Engineer: The target is NADH dehydrogenase [ubiquinone] 1 alpha subcomplex assembly factor 3 from Pacificimonas: MGLQKADAPDGAKLIAGLRGDRFVADGEARAGAFLIWPDGIADVALDDIAALDERVLAPILELDPPRDVILIGSGAAMAWPNMDVLAALRERGLGPEVMDSRAAARTYNLLVAEDRAIAALILPLR
The starting antibody Fv, numbered sequentially along each chain, is: VH: QVQLVQSGAEVKKPGSSVKVSCKASGGRFSIYGYSWVRQAPGQGLEWMGGISLIKGTTNYAQKFQGRVTITADESTSTAYMELSSLRSEDTAVYYCARSTSDGGGFFFWGQGTLVTVSS VL: DIQMTQSPSSLSASVGDRVTITCRASQSISKGLNWYQQKPGKAPKLLIYAASTLQSGVPSRFSGSGSGTDFTLTISSLQPEDFATYYCQQSYSGSQTFGQGTKVEIK

Predicted structure:
């Protein structure tokens, strides 16, 4: 049996919920898509999951230690990015996982609480 | 891409137990939820229970509490369902299904495993 | 466990018809309601989750609505491939529940 769920490590960035249709992360309702990991957050220009390319992910690709899991929140509904992008991430040894943005946000917070090497891309709901 | 492959059909006698496996591929096993859903011939879908590895929780339908055990093995990316004290009315196709860790819809399903209980 | 009641149990319809299937929960499940399509010999297929969110790859003729206890699946113009059995399912509580199913048959 593992440890009972504990709060995230002190200072770790979390997705606190929704304000309207915007995710609240790092004390702000985020206007658009963003990358988040325990030590950082970055806004990115991406409106449609189909347009995802590796360069959008640049802030998280070289993190040390390498991310064990990279969550890709596809917006309001689960949708797949271009499969070439997923293949490229796998070739780097990264673990991309696709789900809708609400599920990604909740999964991100759970994995941060388990002290996993995690990062997420979260597309907006609208 | 994502695949859930279940163990083969089984024929069992009343009073015995059955354990069905569900091997996941095409994703990181430990960040999802896995449920078992059965369907008796000509009948509807019946949720039996599920497991979330992140949360470390299992939940069972009241009807199966005490007879069903759902487990998972992260090293083999395999979920299991064991049903004990089998009766003829347990004859059904048993499906495994994957959801997000928060218990949303079942986006992926296994092929089903027929379990026949006859004397 | 939360009871899920589907209506009707079966219906006959023609290609092009609007089809409406309802699902009632014994207590509020907010928007924690999913819809599945199943054809004989096949595993179910997710159509709609969170009451109204259309799964990727599902035709736009399918729509879902409702919150709380009353939910509706609508097929705006029935196609030949839509003859199947449809199930609602609540995933709001830890102990999940399916409705009994609605068989949509050719008239």
């Amino acid at each position: 049996m593992g440890l009972q769920k504990a709060d995230a490590p002190d200072g770790a960035k979390l997705i606190a919920g929704l304000r309207g249709d915007r995710f609240v992360a790092d004390g702000e309702a985020r206007a658009g898509a963003f990358l988040i990991w325990p030590d950082g957050i970055a806004d990115v220009a991406l409106d449609d999951i189909a347009a995802l390319d590796e360069r959008v992910l640049a802030p998280i690709l070289e993190l040390d230690p390498p991310r064990d899991v990279i969550l890709i929140g596809s917006g309001a509904a689960m949708a797949w990015p271009n499969m070439d992008v997923l293949a490229a991430l796998r070739e780097r040894g990264l673990g991309p996982e696709v789900m809708d943005s609400r599920a990604a946000a909740r999964t991100y917070n759970l994995l941060v609480a388990e002290d996993r090497a995690i990062a997420a891309l979260i597309l907006p709901l609208r | 891409q994502v695949q859930l492959v279940q163990s083969g059909a089984e024929v069992k006698k009343p009073g015995s137990s059955v354990k069905v496996s569900c091997k996941a591929s095409g994703g990181r096993f430990s960040i999802y939820g896995y449920s078992w859903v059965r369907q008796a011939p000509g009948q509807g879908l019946e949720w039996m229970g599920g497991i979330s590895l992140i949360k470390g929780t299992t939940n069972y339908a009241q009807k199966f509490q005490g007879r069903v055990t759902i487990t998972a093995d992260e090293s083999t990316s395999t979920a299991y369902m064991e049903l004990s004290s089998l009766r003829s009315e347990d004859t059904a196709v048993y499906y495994c299904a994957r959801s997000t860790s928060d218990g949303g819809g079942f986006f992926f399903w296994g092929q089903g495993t027929l379990v026949t209980v006859s004397s | 466990d939360i009871q899920m009641t589907q209506s009707p149990s079966s219906l006959s319809a023609s290609v092009g018809d609007r089809v409406t299937i309802t699902c009632r929960a014994s207590q509020s499940i907010s928007k924690g309601l999913n819809w599945y399509q199943q054809k004989p010999g096949k595993a179910p297929k997710l159509l709609i989750y969170a009451a109204s969110t259309l799964q990727s790859g599902v035709p736009s003729r399918f729509s879902g609505s409702g919150s709380g206890t009353d939910f509706t699946l609508t097929i705006s113009s029935l196609q030949p491939e839509d003859f199947a059995t449809y199930y609602c399912q609540q995933s709001y509580s830890g102990s999940q529940t399916f409705g009994q199913g609605t068989k949509v048959e050719i008239k």

Analyst: All structures and binding effects here are predictions, not measurements, and may be mistaken.

Engineer: What do VH Arg28Thr, Gly56Lys and Thr58Leu do?

Analyst: Predicted binding is stronger, so this mutant becomes the reference. In CDR-H1, Thr28 gives up arginine's salt bridge to target Asp68, but escapes the like charge of target Arg116 and adds a side-chain hydrogen bond to target Glu97. In CDR-H2, Lys56 forms a new salt bridge with target Glu114, while Leu58 makes no lasting contact. Either polar gain could contribute.

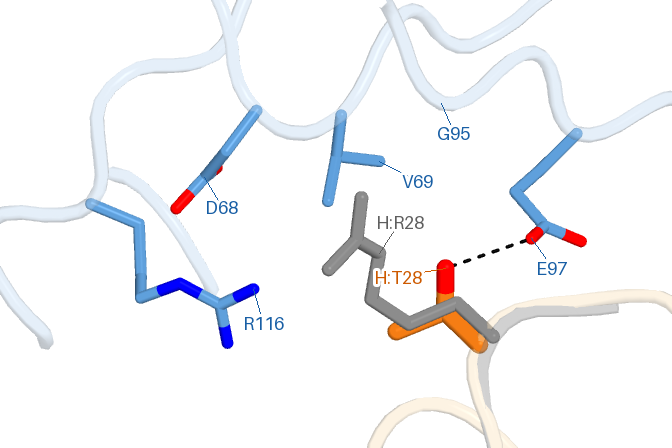
VH Arg28Thr near target Asp68, Glu97 and Arg116, with the old side chain gray, the new one orange and target residues blue. These views use one predicted model apiece and draw its polar contacts as dashes; the discussion ignores those that don't recur across predictions.

Engineer: How about VH Gly27Pro, Tyr32Arg and Ser101Gly?

Analyst: The modelled interaction gets weaker, and the pose shifts. Tyr32 in CDR-H1 hydrogen-bonds to target Glu97 and rests against Met99, whereas arginine bonds to the target's Asp68 backbone instead. Gly101 in CDR-H3 loses serine's hydrogen bond to target Thr107, and Pro27 sits clear of the target.

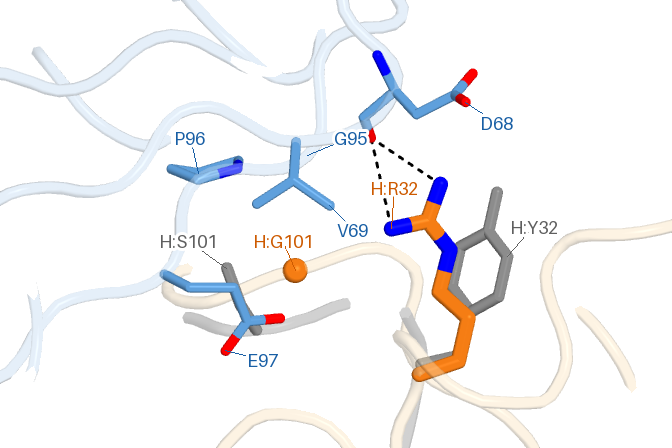
VH Tyr32Arg and Ser101Gly near target Asp68 and Glu97, with the old binder laid onto the new pose.

Engineer: And VH Ser30His, Asp102Ser and Phe107Gly?

Analyst: This is a far poorer predicted binder, with no reliable placement. In the reference's CDR-H3, Asp102 forms a salt bridge with target Arg106 and Phe107 lies against target Met78. Losing both charge and ring plausibly matters more than changing Ser30, which only grazes target Arg116.

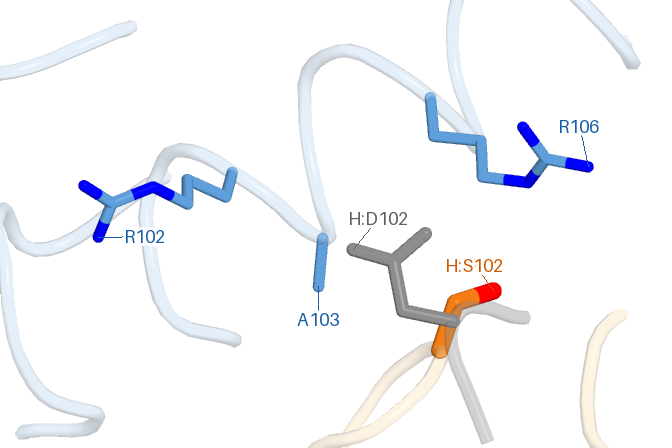
VH Asp102Ser laid onto the earlier pose, near target Ala103 and Arg106.

Engineer: What happens with VH Tyr32Lys and Lys55Leu, plus VL Gln55Val?

Analyst: Predicted binding is much weaker, and the pose becomes uncertain. VH Leu55 removes a positive charge near target Arg106, and VL Gln55 only brushes target Met78. I suspect VH Lys32: like arginine, it could pair with target Glu97 but lacks tyrosine's ring for covering Met99.

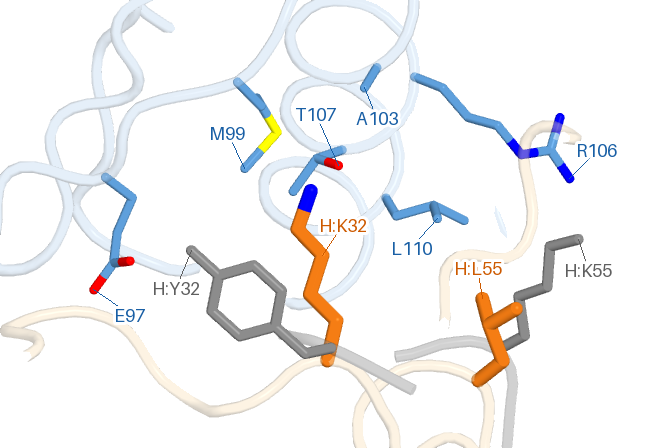
VH Tyr32Lys and Lys55Leu laid onto the earlier pose, near target Glu97, Met99 and Arg106.

Engineer: What about VH Ile54Leu with Ser101Pro?

Analyst: The pair is expected to hurt. Leu54 in CDR-H2 meets target Leu110 and Leu111, just as isoleucine does. Pro101 trades the hydrogen bond to target Thr107 for nonpolar contact with Thr107 and Met99. Meanwhile VH Ile31 loses target Leu111 and VH Tyr32 loses target Met99, so the rigid proline may disturb neighbouring packing.

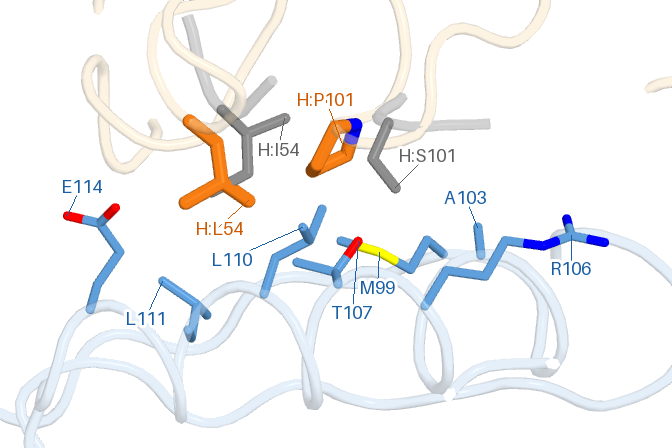
VH Ile54Leu and Ser101Pro near target Met99, Thr107, Leu110 and Leu111.

Engineer: Suppose we take VH Lys55Trp, Ser101Gln and Asp102Phe?

Analyst: The modelled interaction gets much weaker, without a dependable pose. Phenylalanine cannot reproduce Asp102's salt bridge to target Arg106. Glutamine replaces the small serine bonded to target Thr107, and tryptophan adds bulk near Arg106, so crowding of this target helix is also possible.

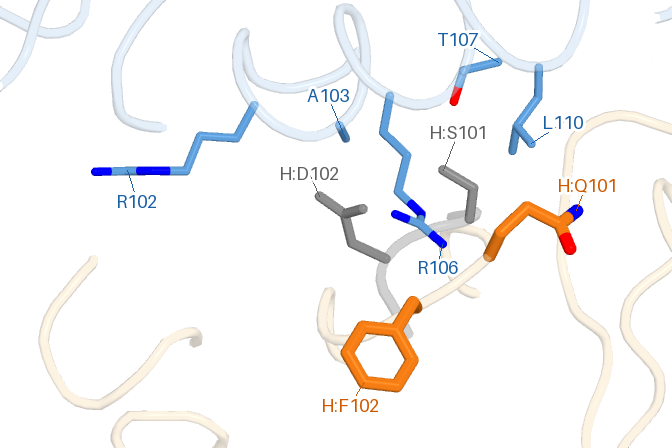
VH Asp102Phe and Ser101Gln laid onto the earlier pose, near target Arg106 and Thr107.

Engineer: What if VH Ile54Leu comes with VL Lys31Asp?

Analyst: That gives a better predicted binder and our new reference. VH Leu54 keeps target Leu110 and Leu111, and VH Lys55 now leans on Leu110, although VH Ser101 loses its hydrogen bond to target Thr107. Position 31 in CDR-L1 makes no persistent contact either way. The contacts don't clearly explain the gain, but it casts further suspicion on proline in the earlier pairing.

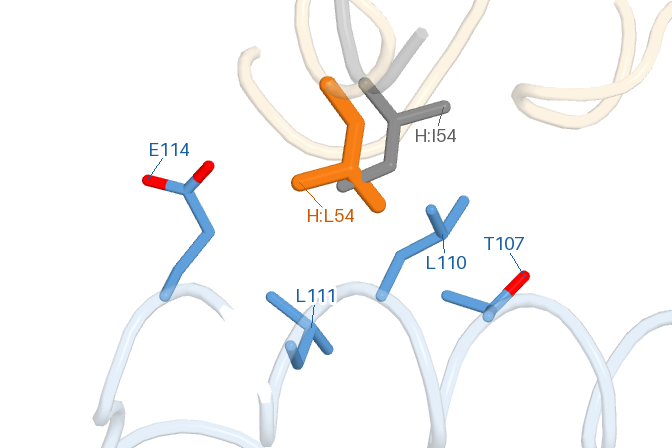
VH Ile54Leu beside target Leu110 and Leu111.

Engineer: How do VH Thr100Val, Ser101Pro and Gly105Pro fare in CDR-H3?

Analyst: Predicted binding is essentially unchanged, so the reference stays. Val100 keeps threonine's contact with target Ala103 and adds Met99. Pro101 sits more closely against target Thr107, Pro105 stays off the interface, and VH Ile31 loses target Leu111. Gains and costs may cancel.

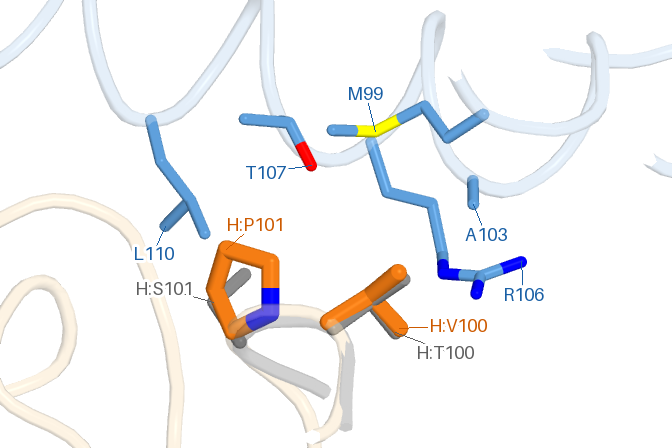
VH Thr100Val and Ser101Pro near target Met99, Ala103 and Thr107.

Engineer: And VH Thr28Ser, Phe107Tyr and Phe108Tyr?

Analyst: These are expected to hurt. Ser28 preserves threonine's hydrogen bonds to target Glu97. However, Phe107 lies against target Met78 and Phe108 against Trp80, whereas the tyrosines only skim Trp80. Their added hydroxyls may suit this hydrophobic loop poorly.

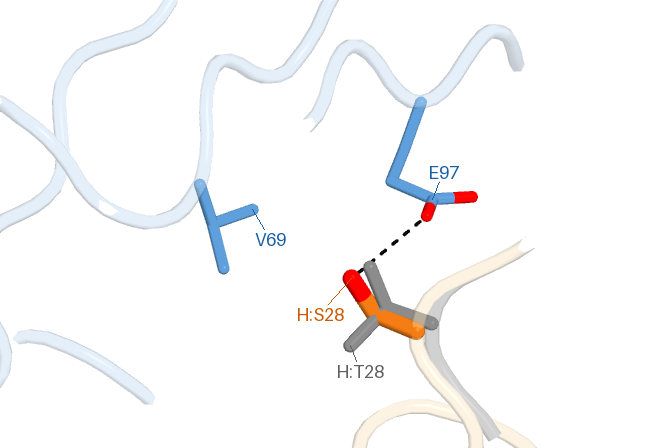
VH Thr28Ser near target Val69 and Glu97.

Engineer: What comes of VH Gly33Ala and Thr100Val with VL Gln96Tyr?

Analyst: The modelled interaction gets stronger, and all three carry forward into the reference. VH Val100 swaps a hydroxyl for a methyl and again reaches target Met99 as well as Ala103, a sensible match for nonpolar surface. VH Ile31 again loses target Leu111. VH Ala33 and VL Tyr96, in CDR-L3, don't engage the target but might support the loops, so valine cannot take sole credit.

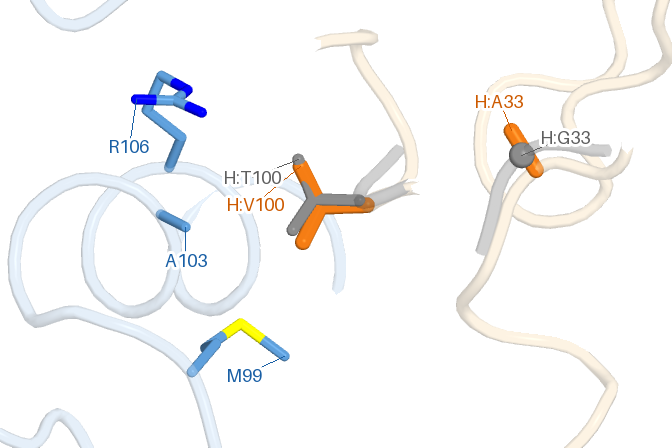
VH Thr100Val and Gly33Ala, with target Met99 and Ala103.

Engineer: What about VH Ser30Asp and Asp102Ile with VL Tyr49Arg?

Analyst: Predicted binding is far weaker, and no pose is trustworthy. VL Tyr49, a framework residue, hydrogen-bonds to target Asp100 and the Met78 backbone, a geometry arginine may not match. VH Ile102 also removes the charge that pairs with target Arg106. Any attraction between VH Asp30 and target Arg116 apparently cannot compensate.

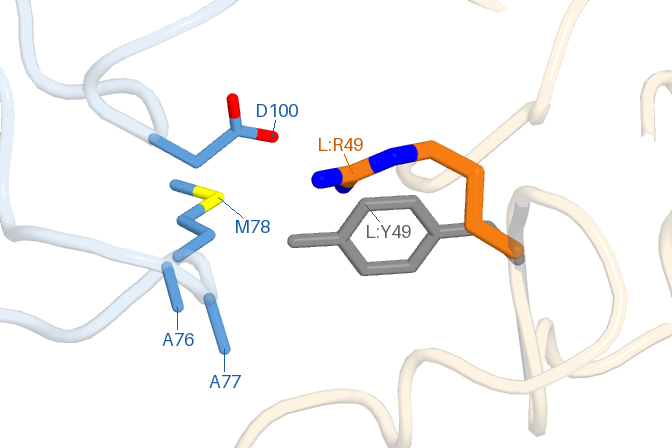
VL Tyr49Arg laid onto the earlier pose, near target Met78 and Asp100.

Engineer: How does VH Gly26Met with Leu54Ser compare?

Analyst: It is a much poorer predicted binder, with unresolved docking. Serine is probably too small and polar to cover target Leu110 and Leu111 as Leu54 does. Gly26 hardly reaches target Arg90, but replacing a glycine could also strain CDR-H1.

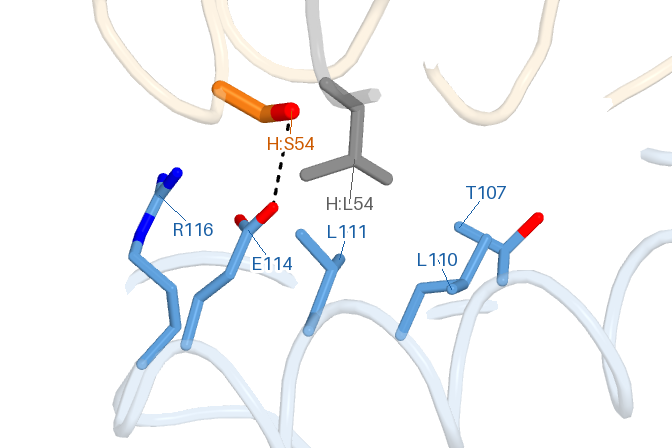
VH Leu54Ser near target Leu110 and Leu111.

Engineer: And VH Leu54Ile with Phe108Trp?

Analyst: The combination is expected to hurt badly. Ile54 still meets target Leu110 and Leu111, and VH Ile31 regains Leu111. Trp108 contacts target Met78 instead of phenylalanine's partner, Trp80. Since isoleucine serves in earlier references, the larger ring is the likelier problem, though neither mutation is isolated.

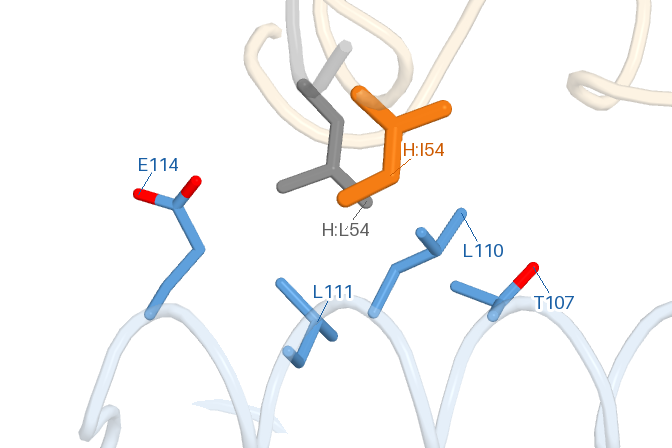
VH Leu54Ile beside target Leu110 and Leu111.

Engineer: What do VH Ser30Arg, Leu54Ser and Asp102Glu do?

Analyst: The modelled interaction gets far weaker, leaving no convincing pose. Ser54 again removes the hydrophobic partner of target Leu110 and Leu111, and Arg30 may bring like charge near target Arg116. Glu102 keeps the negative charge with a longer reach, but this mutant cannot show whether that suits target Arg106.

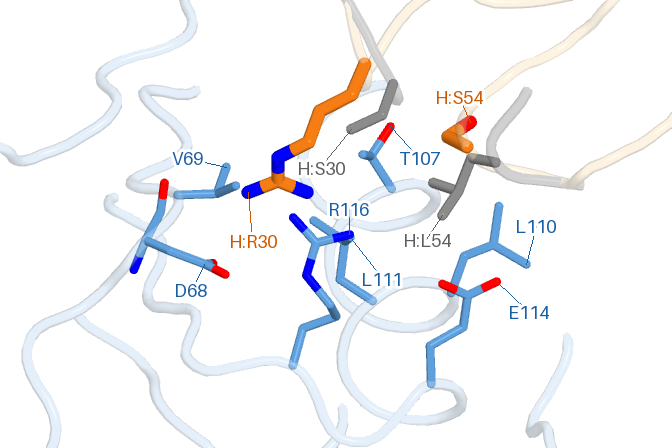
VH Leu54Ser and Ser30Arg laid onto the earlier pose, near target Leu110, Leu111 and Arg116.

Engineer: How about VH Gly26Lys, Thr28Ala and Val100Arg?

Analyst: Predicted binding is much weaker, and the placement is unreliable. Ala28 lacks the hydroxyl that bonds to target Glu97. Arg100 puts a long, charged side chain where valine fits against target Met99 and Ala103, and Lys26 could repel target Arg90. Any of these might contribute.

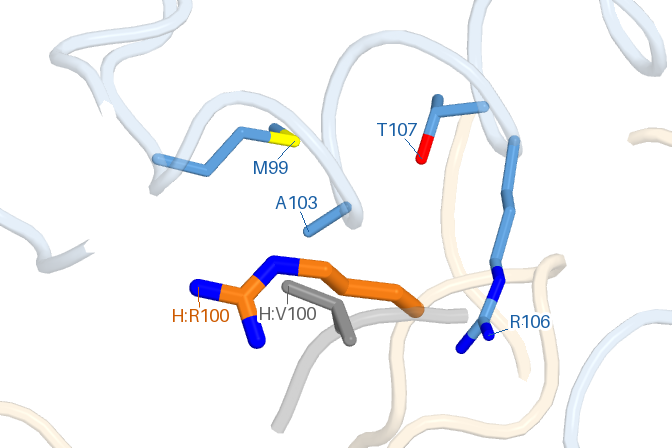
VH Val100Arg near target Met99, Ala103 and Arg106.

Engineer: And VH Gly27Thr, Ile31Leu and Phe107Ile?

Analyst: This is a far poorer predicted binder, despite added contacts. Thr27 hydrogen-bonds to target Glu97, Leu31 reaches target Val69 and Leu111 as well as Glu97, and Ile107 retains target Met78. VL Tyr49 and Ser56 also gain contacts along that target loop. The contacts don't account for the drop.

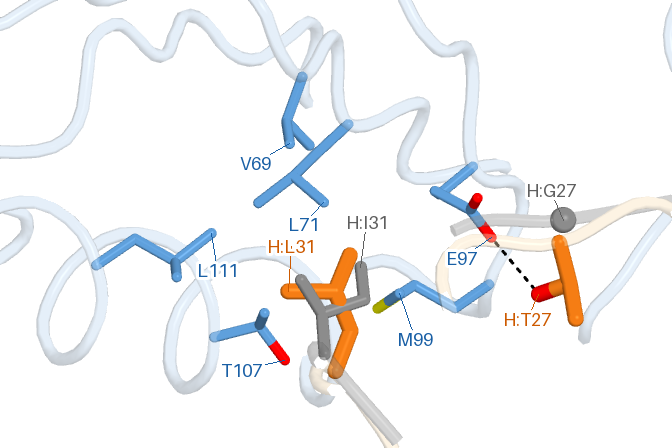
VH Ile31Leu and Gly27Thr near target Val69, Glu97 and Leu111.

Engineer: Which design comes out best overall?

Analyst: The reference carrying VH Arg28Thr, Gly33Ala, Ile54Leu, Gly56Lys, Thr58Leu and Thr100Val, with VL Lys31Asp and Gln96Tyr. Its predicted binding is far stronger than the start's, and its interface is modelled with confidence.

Its sequence is: VH: QVQLVQSGAEVKKPGSSVKVSCKASGGTFSIYAYSWVRQAPGQGLEWMGGISLLKKTLNYAQKFQGRVTITADESTSTAYMELSSLRSEDTAVYYCARSVSDGGGFFFWGQGTLVTVSS VL: DIQMTQSPSSLSASVGDRVTITCRASQSISDGLNWYQQKPGKAPKLLIYAASTLQSGVPSRFSGSGSGTDFTLTISSLQPEDFATYYCQQSYSGSYTFGQGTKVEIK

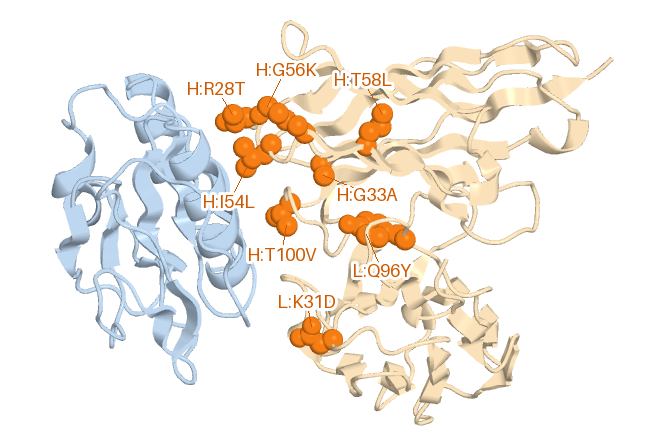
The whole final complex, with the target pale blue, the binder pale orange and side chains that differ from the start as orange spheres.

Engineer: So what does this target want from a binder?

Analyst: The predictions favor hydrophobic cover flanked by well-placed polar partners, though mutations made together leave individual roles inferred. Target Glu97 suits a small hydroxyl side chain at VH 28 and tyrosine at VH 32, which also covers target Met99. Compact valine at VH 100 fits target Met99 and Ala103, and leucine at VH 54 covers target Leu110 and Leu111. Target Arg106 pairs with VH Asp102, and target Glu114 with VH Lys56. Target Met78 and Trp80 suit phenylalanines at VH 107 and 108, while VL Tyr49 hydrogen-bonds to target Asp100 and the Met78 backbone.

The predictions disfavor mutants that replace VH Asp102, put serine at VH 54, place positive charge at VH 32 or 100, or alter either phenylalanine. Extra contacts alone are no guarantee of stronger predicted binding.